# Antibody binding at a helix and loop site on restriction alleviation protein Lar

A glutamate near the end of a helix stands out at this site, an acidic residue next to loops rich in lysine and arginine. The target is restriction alleviation protein Lar from Desulfovibrionales, possibly just one domain of it, and the binder is an antibody Fv. The structures and all effects on binding described here come from computation, not experiment.

Target sequence: MKLTCPACGYYGALEGFLAIEDYKKALSIICSLPGDLPTLFIRYLGLFRKPGSDRALTGSRILKICTQIEKLINNKELQWKNKRILENNPRYWAEAINILLTKDEEGRLKRPLTNNNLLCAIAYDIAEREFEEKARQKEESLRSGYRDNQVVFPEASLTGVLPPEEQLKRIQEIRKKLGMV

Starting Fv: VH: DVQLQESGPSLVKPSQTLSLTCSVTGDSITSQYWSWIRKFPGNRLEYMGFVDHDGSAVYNPSLKSRISITRDTSKNQYYLDLNSVTTEDTATYYCANNALKYWGQGTLVTVSA VL: DIVLTQSPATLSVTPGNSVSLSCRASQSVFNRLHWYQQKSHESPRLLIKYVSTLESGIPSRFSGSGSGTDFTLSINSVETEDFGMYFCQQSDSYPKTFGGGTKLEIK

Structure prediction before any mutation:
């Protein structure tokens, strides 16, 4: 079976894609991301190519991008430049990717992207708005006599490298979601 | 408010090049991607391609390199050139932003001997 | 290219009644499906983006639903100004493609 990856532009058999070590490692990272992030991140990688380009991203570049973002998603805290440290949540990253994908479809995103900085900035802005909303709710609760005894940090569910058969299963699920069946 | 206006000839002979201009007001041509769309007799719409932020273009493969989309940032205009036209290229041509939210009013181009 | 198949081709309705227009994609377009109205001698007008998000200025009697390959535009209590052509459009895969249209006309 041959395929073209919509994210990186690789063309060839699926088994050939998985034989390239950097692609395999990158895919393992993507498949272990929580929620809808695997599907979204595959599309996000496509933003690192010029629109309409048929030139594939190298496996080493893809792995670098994925590794950087995995570290950031899995950290319990989110820090951006000299700004306040905030609670992290995988939801912020999914929403940030959706914002970028929408901008791209609407022709409002300059491509190719060269790094993860824009994604990080957007994810931080989302976290900042949620922090301000939580602070407002806590202040309101204290005035009304309510106590908010529970601060729930959504735990990143990224746990590590999946076994090979689970990687293939997750790949088939991603292909189905992307219309590559 | 973003406004787009197509201009160019309404009649083109077969084998010639169809050339259209889209004038954009209310936004910079460099702020987003800009597209051409055409509507054939019988209400079939075809997305033709776009020009991106840096002036590069991406085309519908169905037009097989007959198409060129370019821009002039100093005039805030972008252009369609369609080479080697036939009567099958008779359509109403629209310019639009790539989100396809803002459209020009359209210009009918007839390809006839 | 992704083919979008709209049905019916023509839909006759008495004002005040409700209608639903169908759009089916040849493969999944996820939520990247949009709806346009085009009246005679006018440009297409964006009604709904991303399946169900109503564009600013569009009356609330319009709504959209569906996912993947099967999508519906609903018009609750059709008004005389609603008659015209309706197109679906996908932005999931390049090139962007349109459906063949449904003509909504007075019964």
């Amino acid at each position: 079976m041959k395929l073209t990856c919509p994210a990186c532009g690789y063309y060839g058999a699926l088994e050939g894609f998985l034989a390239i070590e950097d692609y395999k490692k990158a895919l393992s990272i993507i498949c272990s991301l929580p929620g809808d992030l695997p599907t979204l991140f595959i599309r996000y990688l496509g933003l690192f190519r010029k629109p309409g380009s048929d030139r594939a991203l190298t496996g080493s570049r893809i792995l670098k991008i994925c590794t950087q973002i995995e570290k950031l998603i899995n950290n319990k805290e989110l820090q951006w430049k000299n700004k306040r440290i905030l609670e992290n949540n995988p939801r912020y990253w999914a929403e940030a990717i959706n914002i970028l994908l929408t901008k791209d479809e609407e022709g409002r995103l300059k491509r190719p992207l060269t790094n993860n900085n824009l994604l990080c900035a957007i994810a931080y802005d989302i976290a900042e708005r949620e922090f301000e909303e939580k602070a407002r709710q806590k202040e309101e609760s204290l005035r009304s006599g309510y106590r908010d005894n529970q601060v729930v940090f959504p735990e990143a569910s990224l746990t590590g490298v999946l076994p090979p058969e689970e990687q293939l299963k997750r790949i088939q699920e991603i292909r189905k979601k992307l219309g590559m069946v | 408010d973003v406004q787009l206006q197509e201009s160019g000839p309404s009649l083109v002979k077969p084998s010639q090049t169809l050339s259209l201009t889209c004038s954009v007001t209310g936004d910079s041509i460099t702020s987003q991607y800009w597209s051409w769309i055409r509507k054939f007799p019988g209400n079939r719409l075809e997305y033709m391609g776009f020009v991106d932020h840096d002036g590069s273009a991406v085309y519908n493969p169905s037009l097989k390199s007959r198409i060129s989309i370019t821009r002039d940032t100093s005039k805030n205009q972008y252009y369609l050139d369609l080479n080697s036209v036939t009567t099958e290229d008779t359509a109403t041509y629209y310019c639009a932003n790539n989100a396809l939210k803002y459209w020009g009013q359209g210009t009918l181009v007839t390809v006839s001997a | 290219d992704i083919v979008l198949t709209q049905s019916p081709a023509t839909l006759s309705v008495t004002p005040g009644n409700s209608v639903s227009l169908s759009c089916r994609a040849s493969q999944s377009v996820f939520n990247r499906l949009h709806w346009y109205q085009q009246k005679s001698h006018e440009s297409p007008r964006l009604l709904i983006k991303y399946v169900s998000t109503l564009e600013s200025g569009i009356p609330s009697r319009f709504s959209g639903s569906g996912s993947g390959t099967d999508f519906t535009l609903s018009i609750n209590s059709v008004e005389t100004e609603d008659f015209g052509m309706y197109f679906c459009q996908q932005s999931d895969s390049y090139p962007k493609t349109f459906g063949g249209g449904t003509k909504l006309e007075i019964k």

Antibody residues are marked heavy or light and numbered sequentially along each chain, and unmarked residues belong to the target. The glutamate is E105, and it faces the light chain. The heavy chain meets the loops at K50–G52 and G107–R111. Each mutant is made from, and compared with, the best design so far.

## The helix around E105

It would seem that light R32K with light Y50A leaves predicted affinity far lower. Light R32, in CDR-L1, forms a salt bridge with E105, while light Y50, in CDR-L2, hydrogen bonds to E105 and rests against T102. Lysine keeps the charge but lacks arginine's broad guanidinium group, and alanine has neither ring nor hydroxyl. The mutant has no reliable modelled position, and either substitution could be responsible.

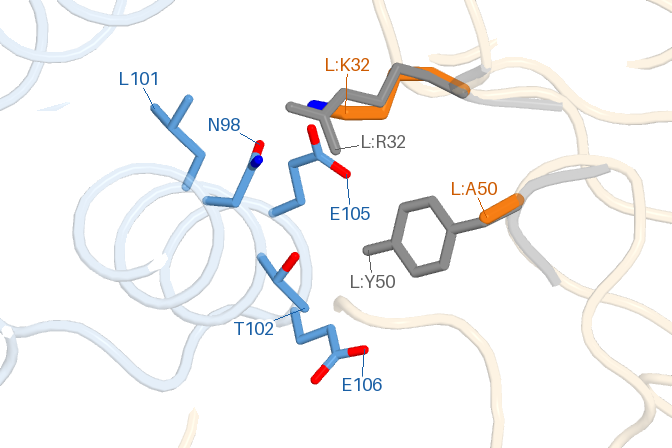
Light R32K and Y50A are laid onto the earlier pose near T102 and E105, with old side chains gray, new ones orange and target residues blue. Each close-up shows one of several predicted models, with close polar atoms joined by dashes; only those that persist from model to model count as bonds in the text.

In terms of predicted binding, heavy N98Q with light S93D is an improvement over the starting design. Heavy N98, in CDR-H3, only grazes E105, E106 and G107, whereas glutamine, one methylene longer, settles against E106 and G107. Light position 93, in CDR-L3, makes no lasting contact as either residue. The added reach is the likelier explanation, though the substitutions are not tested separately. Both are carried forward.

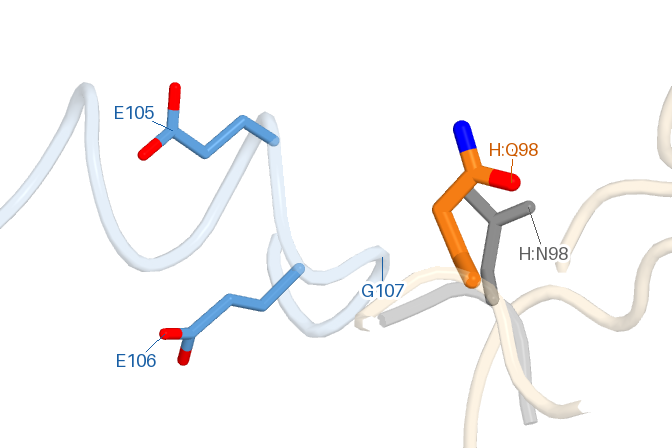
Heavy N98Q is shown beside E105, E106 and G107.

## The target loops and the aromatic contacts

As a result of heavy D52R and heavy Q98G, computed affinity decreases sharply. Heavy D52, in CDR-H2, pairs with K50, so arginine puts a positive charge where the lysine had an acidic partner. Glycine removes the side chain that lies against E106 and G107. Both changes plausibly hurt, and the model cannot place this mutant with confidence.

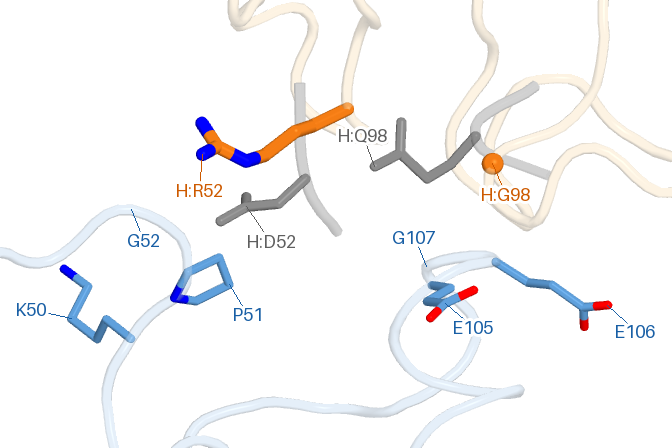
Heavy D52R and Q98G are shown with K50–G52 and E105–G107.

It would seem that heavy F50D with light Y50A leaves modelled affinity much lower. The ring of heavy F50, in CDR-H2, lies against P51, a nonpolar surface that offers little to a carboxylate. Light Y50A again removes the tyrosine, which now hydrogen bonds to E106 as well as E105. No dependable binding geometry emerges. Both mutants with this alanine fare badly, but each has another substitution.

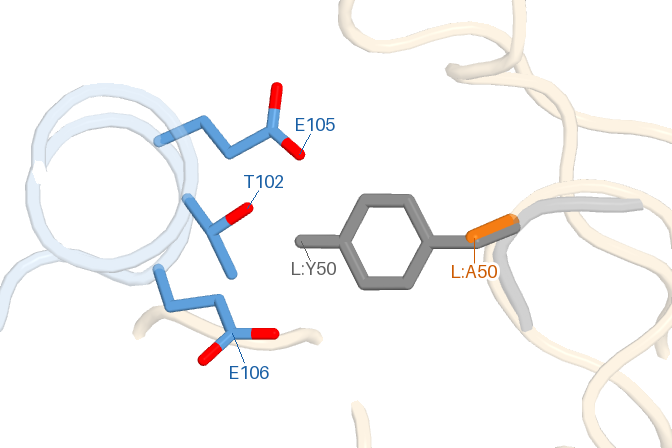
Light Y50A is laid onto the earlier pose beside T102, E105 and E106.

In terms of predicted binding, heavy Y33L with heavy F50A is a large step backward. Heavy Y33, in CDR-H1, links the target's loops: it contacts P51 and G107, hydrogen bonds to the L109 backbone, and pairs its own backbone with that of G107. Leucine cannot replace the hydroxyl, and alanine takes away the other ring on P51. The mutant's placement is uncertain, perhaps because the proline loses so much aromatic cover.

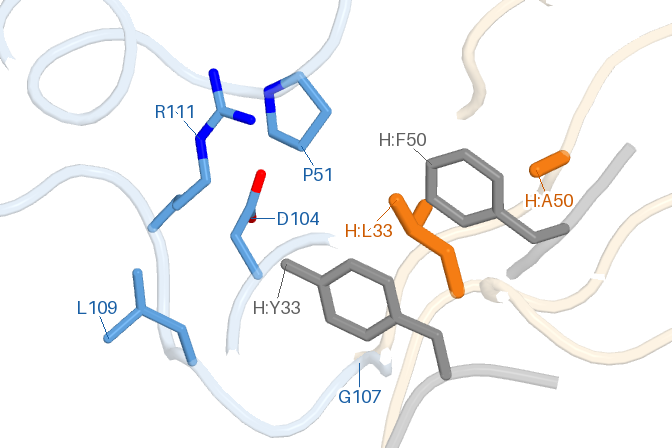
Heavy Y33L and F50A are shown with P51, G107 and L109.

As a result of heavy D52Q and heavy H53W, both in CDR-H2, predicted affinity decreases. Tryptophan spreads across R108, L109 and K110, where histidine meets only K110. Neutral glutamine, however, gives up the salt bridge to K50 and lies against P51. Heavy S56 picks up a hydrogen bond to K50, and light R32 fits less closely against E105. The lost charge pair may outweigh the added surface, although tryptophan's bulk could also be a cost.

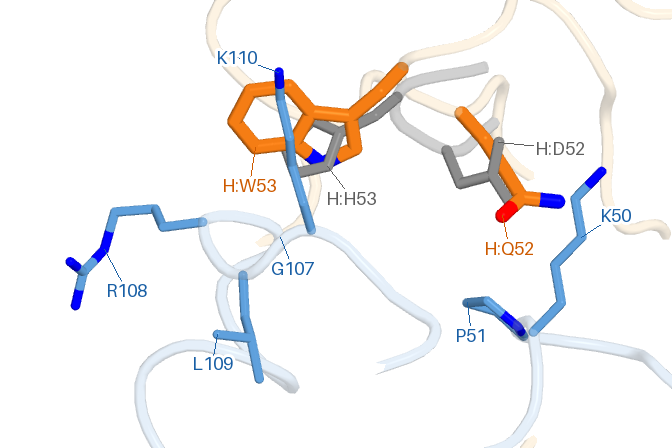
Heavy D52Q and H53W are shown with K50, P51 and R108–K110.

## The light-chain side

It would seem that light S28Q with light R32L leaves expected affinity lower. Light S28, in CDR-L1, just brushes K177, and glutamine finds no steady partner. Leucine removes a positive charge from near R43, but it forfeits the E105 salt bridge and hardly reaches the target. Contacts also disappear between heavy V58 and P51, light F30 and T39, and light Y50 and E106. Losing the arginine is the more probable cause.

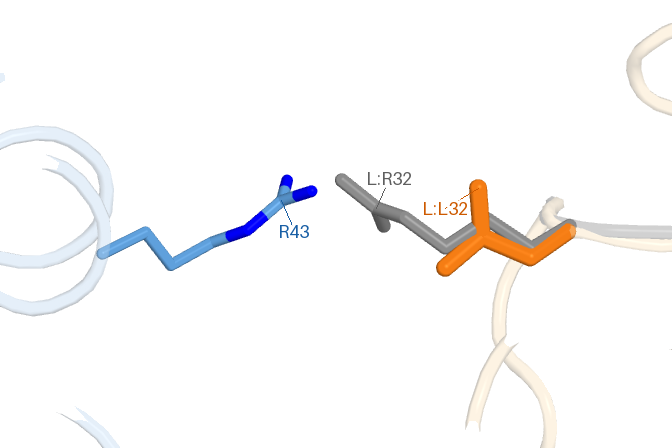
Light R32L is shown near R43, with the old binder laid onto the new pose.

In terms of predicted binding, light K96R is neither a clear gain nor a clear loss. Either side chain at this CDR-L3 position donates a hydrogen bond to the E105 backbone, which suggests that both long, basic residues can do the job. The bond from light Y50 to E106 is lost with little apparent effect. The best design so far keeps lysine.

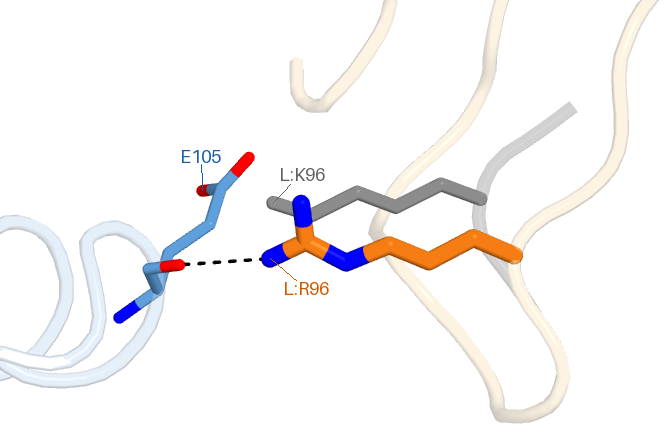
Light K96R is shown beside E105.

## The CDR-H2 surface

As a result of heavy S56A and heavy V58I, computed affinity decreases steeply. Alanine loses the serine's faint contact with K50. Heavy V58 lies against both P51 and G52, while isoleucine keeps only P51. The larger side chain may fit this turn poorly, but such modest contact changes do not explain the size of the drop.

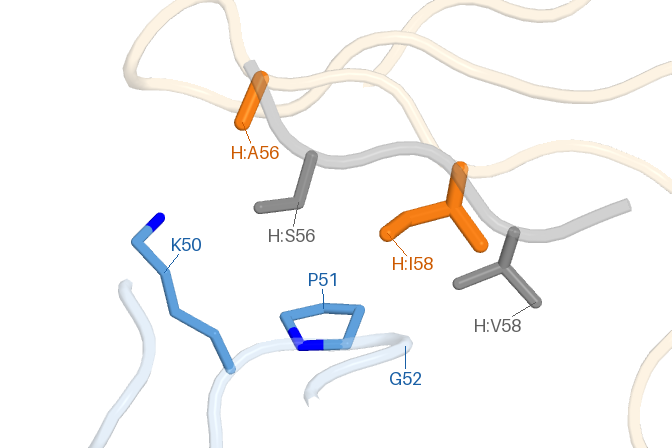
Heavy S56A and V58I are shown with K50, P51 and G52.

It would seem that heavy H53M leaves predicted affinity higher. Methionine extends the histidine's contact with K110 to R108 and L109, and heavy D54 gains a salt bridge to K110, although light F30 loses touch with T39 and R43. A flexible, nonpolar chain can lie along leucine and the hydrocarbon stems of basic residues. Tryptophan covers the same stretch, but methionine does so with less bulk and with heavy D52 intact, either of which may explain the difference. This becomes the best design so far.

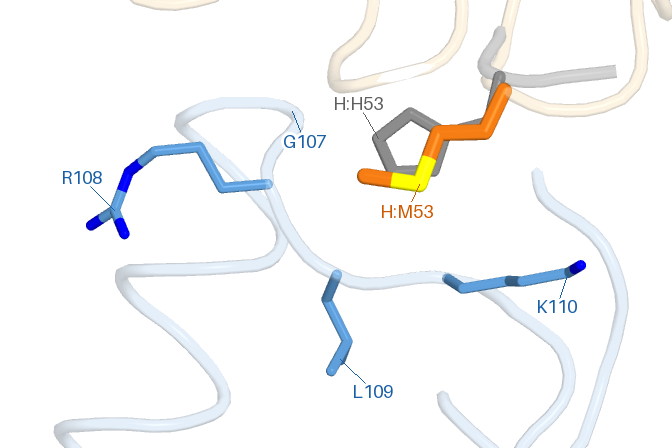
Heavy H53M is shown against R108, L109 and K110.

## R43, E105 and the G107 loop

In terms of modelled binding, light S91A with light D92F, both in CDR-L3, is an improvement over the best design so far. Alanine trades the serine's hydrogen bond to E105 for nonpolar contact. Phenylalanine gives up the salt bridge with R43, instead lying against that arginine and hydrogen bonding to it through the backbone. Light R32 no longer sits close to R43 and, while less snug against E105, keeps that salt bridge and gains contact with L101 and a hydrogen bond to T102. This rearrangement may contribute to the gain, which cannot be assigned to either substitution alone. Both are kept.

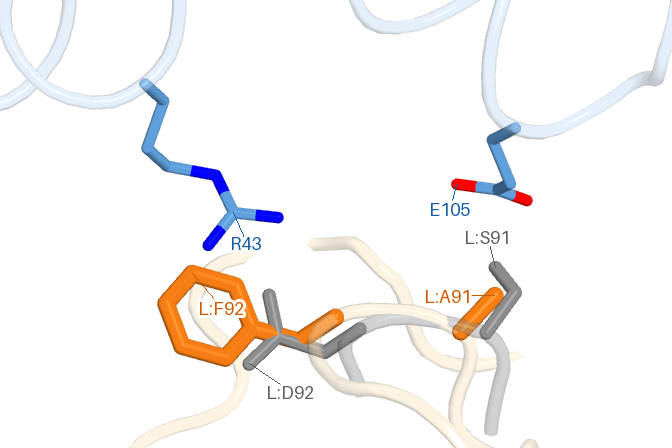
Light S91A and D92F are shown with R43 and E105.

As a result of heavy Y33R and heavy V58N, predicted affinity decreases. Arginine retains the bonds to G107 and L109 and adds a salt bridge with D104, but it leaves P51 and approaches the positive R111. Asparagine replaces valine's nonpolar contact with a hydrogen bond to the P51 backbone. Heavy S56 gains a bond to K50, while heavy D54 loses K110, heavy Q98 loses E106 and light R32 loses L101. The new polar interactions apparently do not repay these losses.

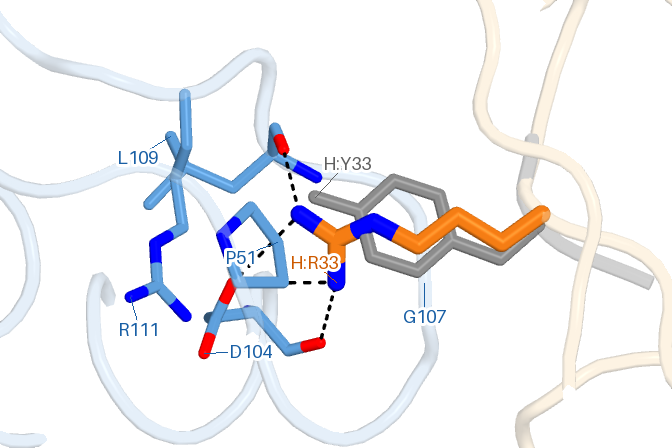
Heavy Y33R is shown with P51, D104, G107, L109 and R111.

It would seem that light R32N leaves expected affinity far lower. The arginine engages L101, T102 and E105, and a short, neutral asparagine can neither span them nor form the salt bridge. The model finds no convincing arrangement for the complex. As a lone substitution, this is direct evidence that the prediction depends on light R32.

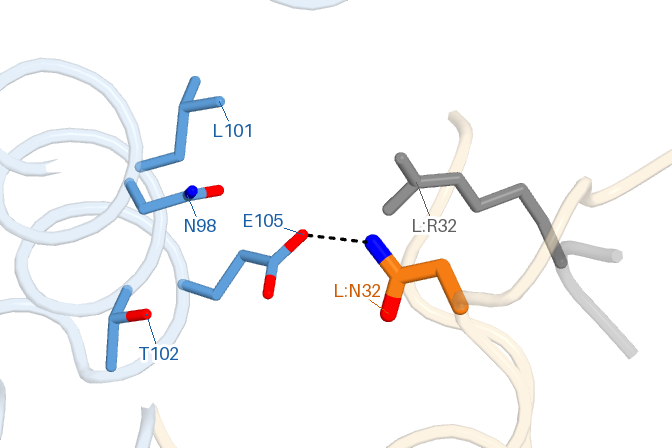
Light R32N is shown near L101, T102 and E105.

In terms of predicted binding, heavy Y33E with light F92D is a major step backward. Glutamate removes the ring from P51 and G107 and may bring a negative charge near D104. Aspartate removes the ring from R43, restoring the starting residue. The mutant cannot be placed reliably. Since earlier designs tolerate light D92, heavy Y33E is the stronger suspect.

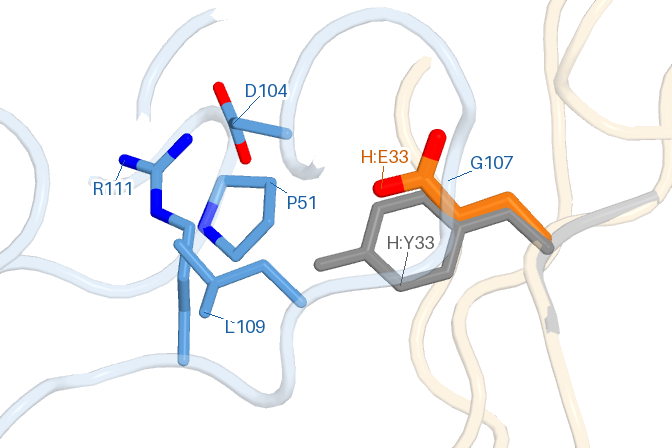
Heavy Y33E is laid onto the earlier pose among P51, D104, G107, L109 and R111.

## The assembled interface

The best design overall carries heavy H53M and N98Q with light S91A, D92F and S93D. It is predicted to bind far better than the starting Fv, and its interface is modelled with confidence.

Final Fv: VH: DVQLQESGPSLVKPSQTLSLTCSVTGDSITSQYWSWIRKFPGNRLEYMGFVDMDGSAVYNPSLKSRISITRDTSKNQYYLDLNSVTTEDTATYYCANQALKYWGQGTLVTVSA VL: DIVLTQSPATLSVTPGNSVSLSCRASQSVFNRLHWYQQKSHESPRLLIKYVSTLESGIPSRFSGSGSGTDFTLSINSVETEDFGMYFCQQAFDYPKTFGGGTKLEIK

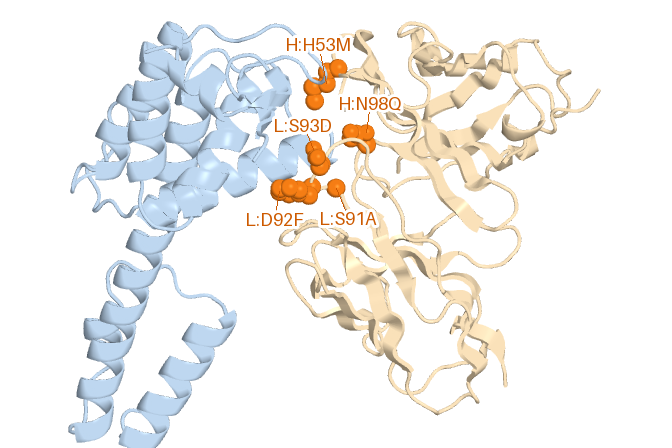
The final complex is shown with the target pale blue, the binder pale orange and the side chains that differ from the start as orange spheres.

## What this target wants

At E105, the predictions favor arginine at light 32, supported by hydrogen bonds from light H34, light Y50 and a long, basic residue at light 96. Nearby, they favor small light A91 together with aromatic light F92 against R43.

On the loops, they favor the rings of heavy Y33 and F50 around P51, compact heavy V58 at P51 and G52, and acidic heavy D52 and D54 facing K50, with heavy D54 also reaching K110. Flexible, nonpolar heavy M53 suits R108–K110, and heavy Q98 appears to supply the reach for E106 and G107.

The predictions disfavor replacing light R32 with a shorter, neutral residue. They also disfavor removing the rings at heavy 33, heavy 50 or light 50, removing the negative charge at heavy 52, and altering heavy S56 or V58, though that evidence comes from paired substitutions.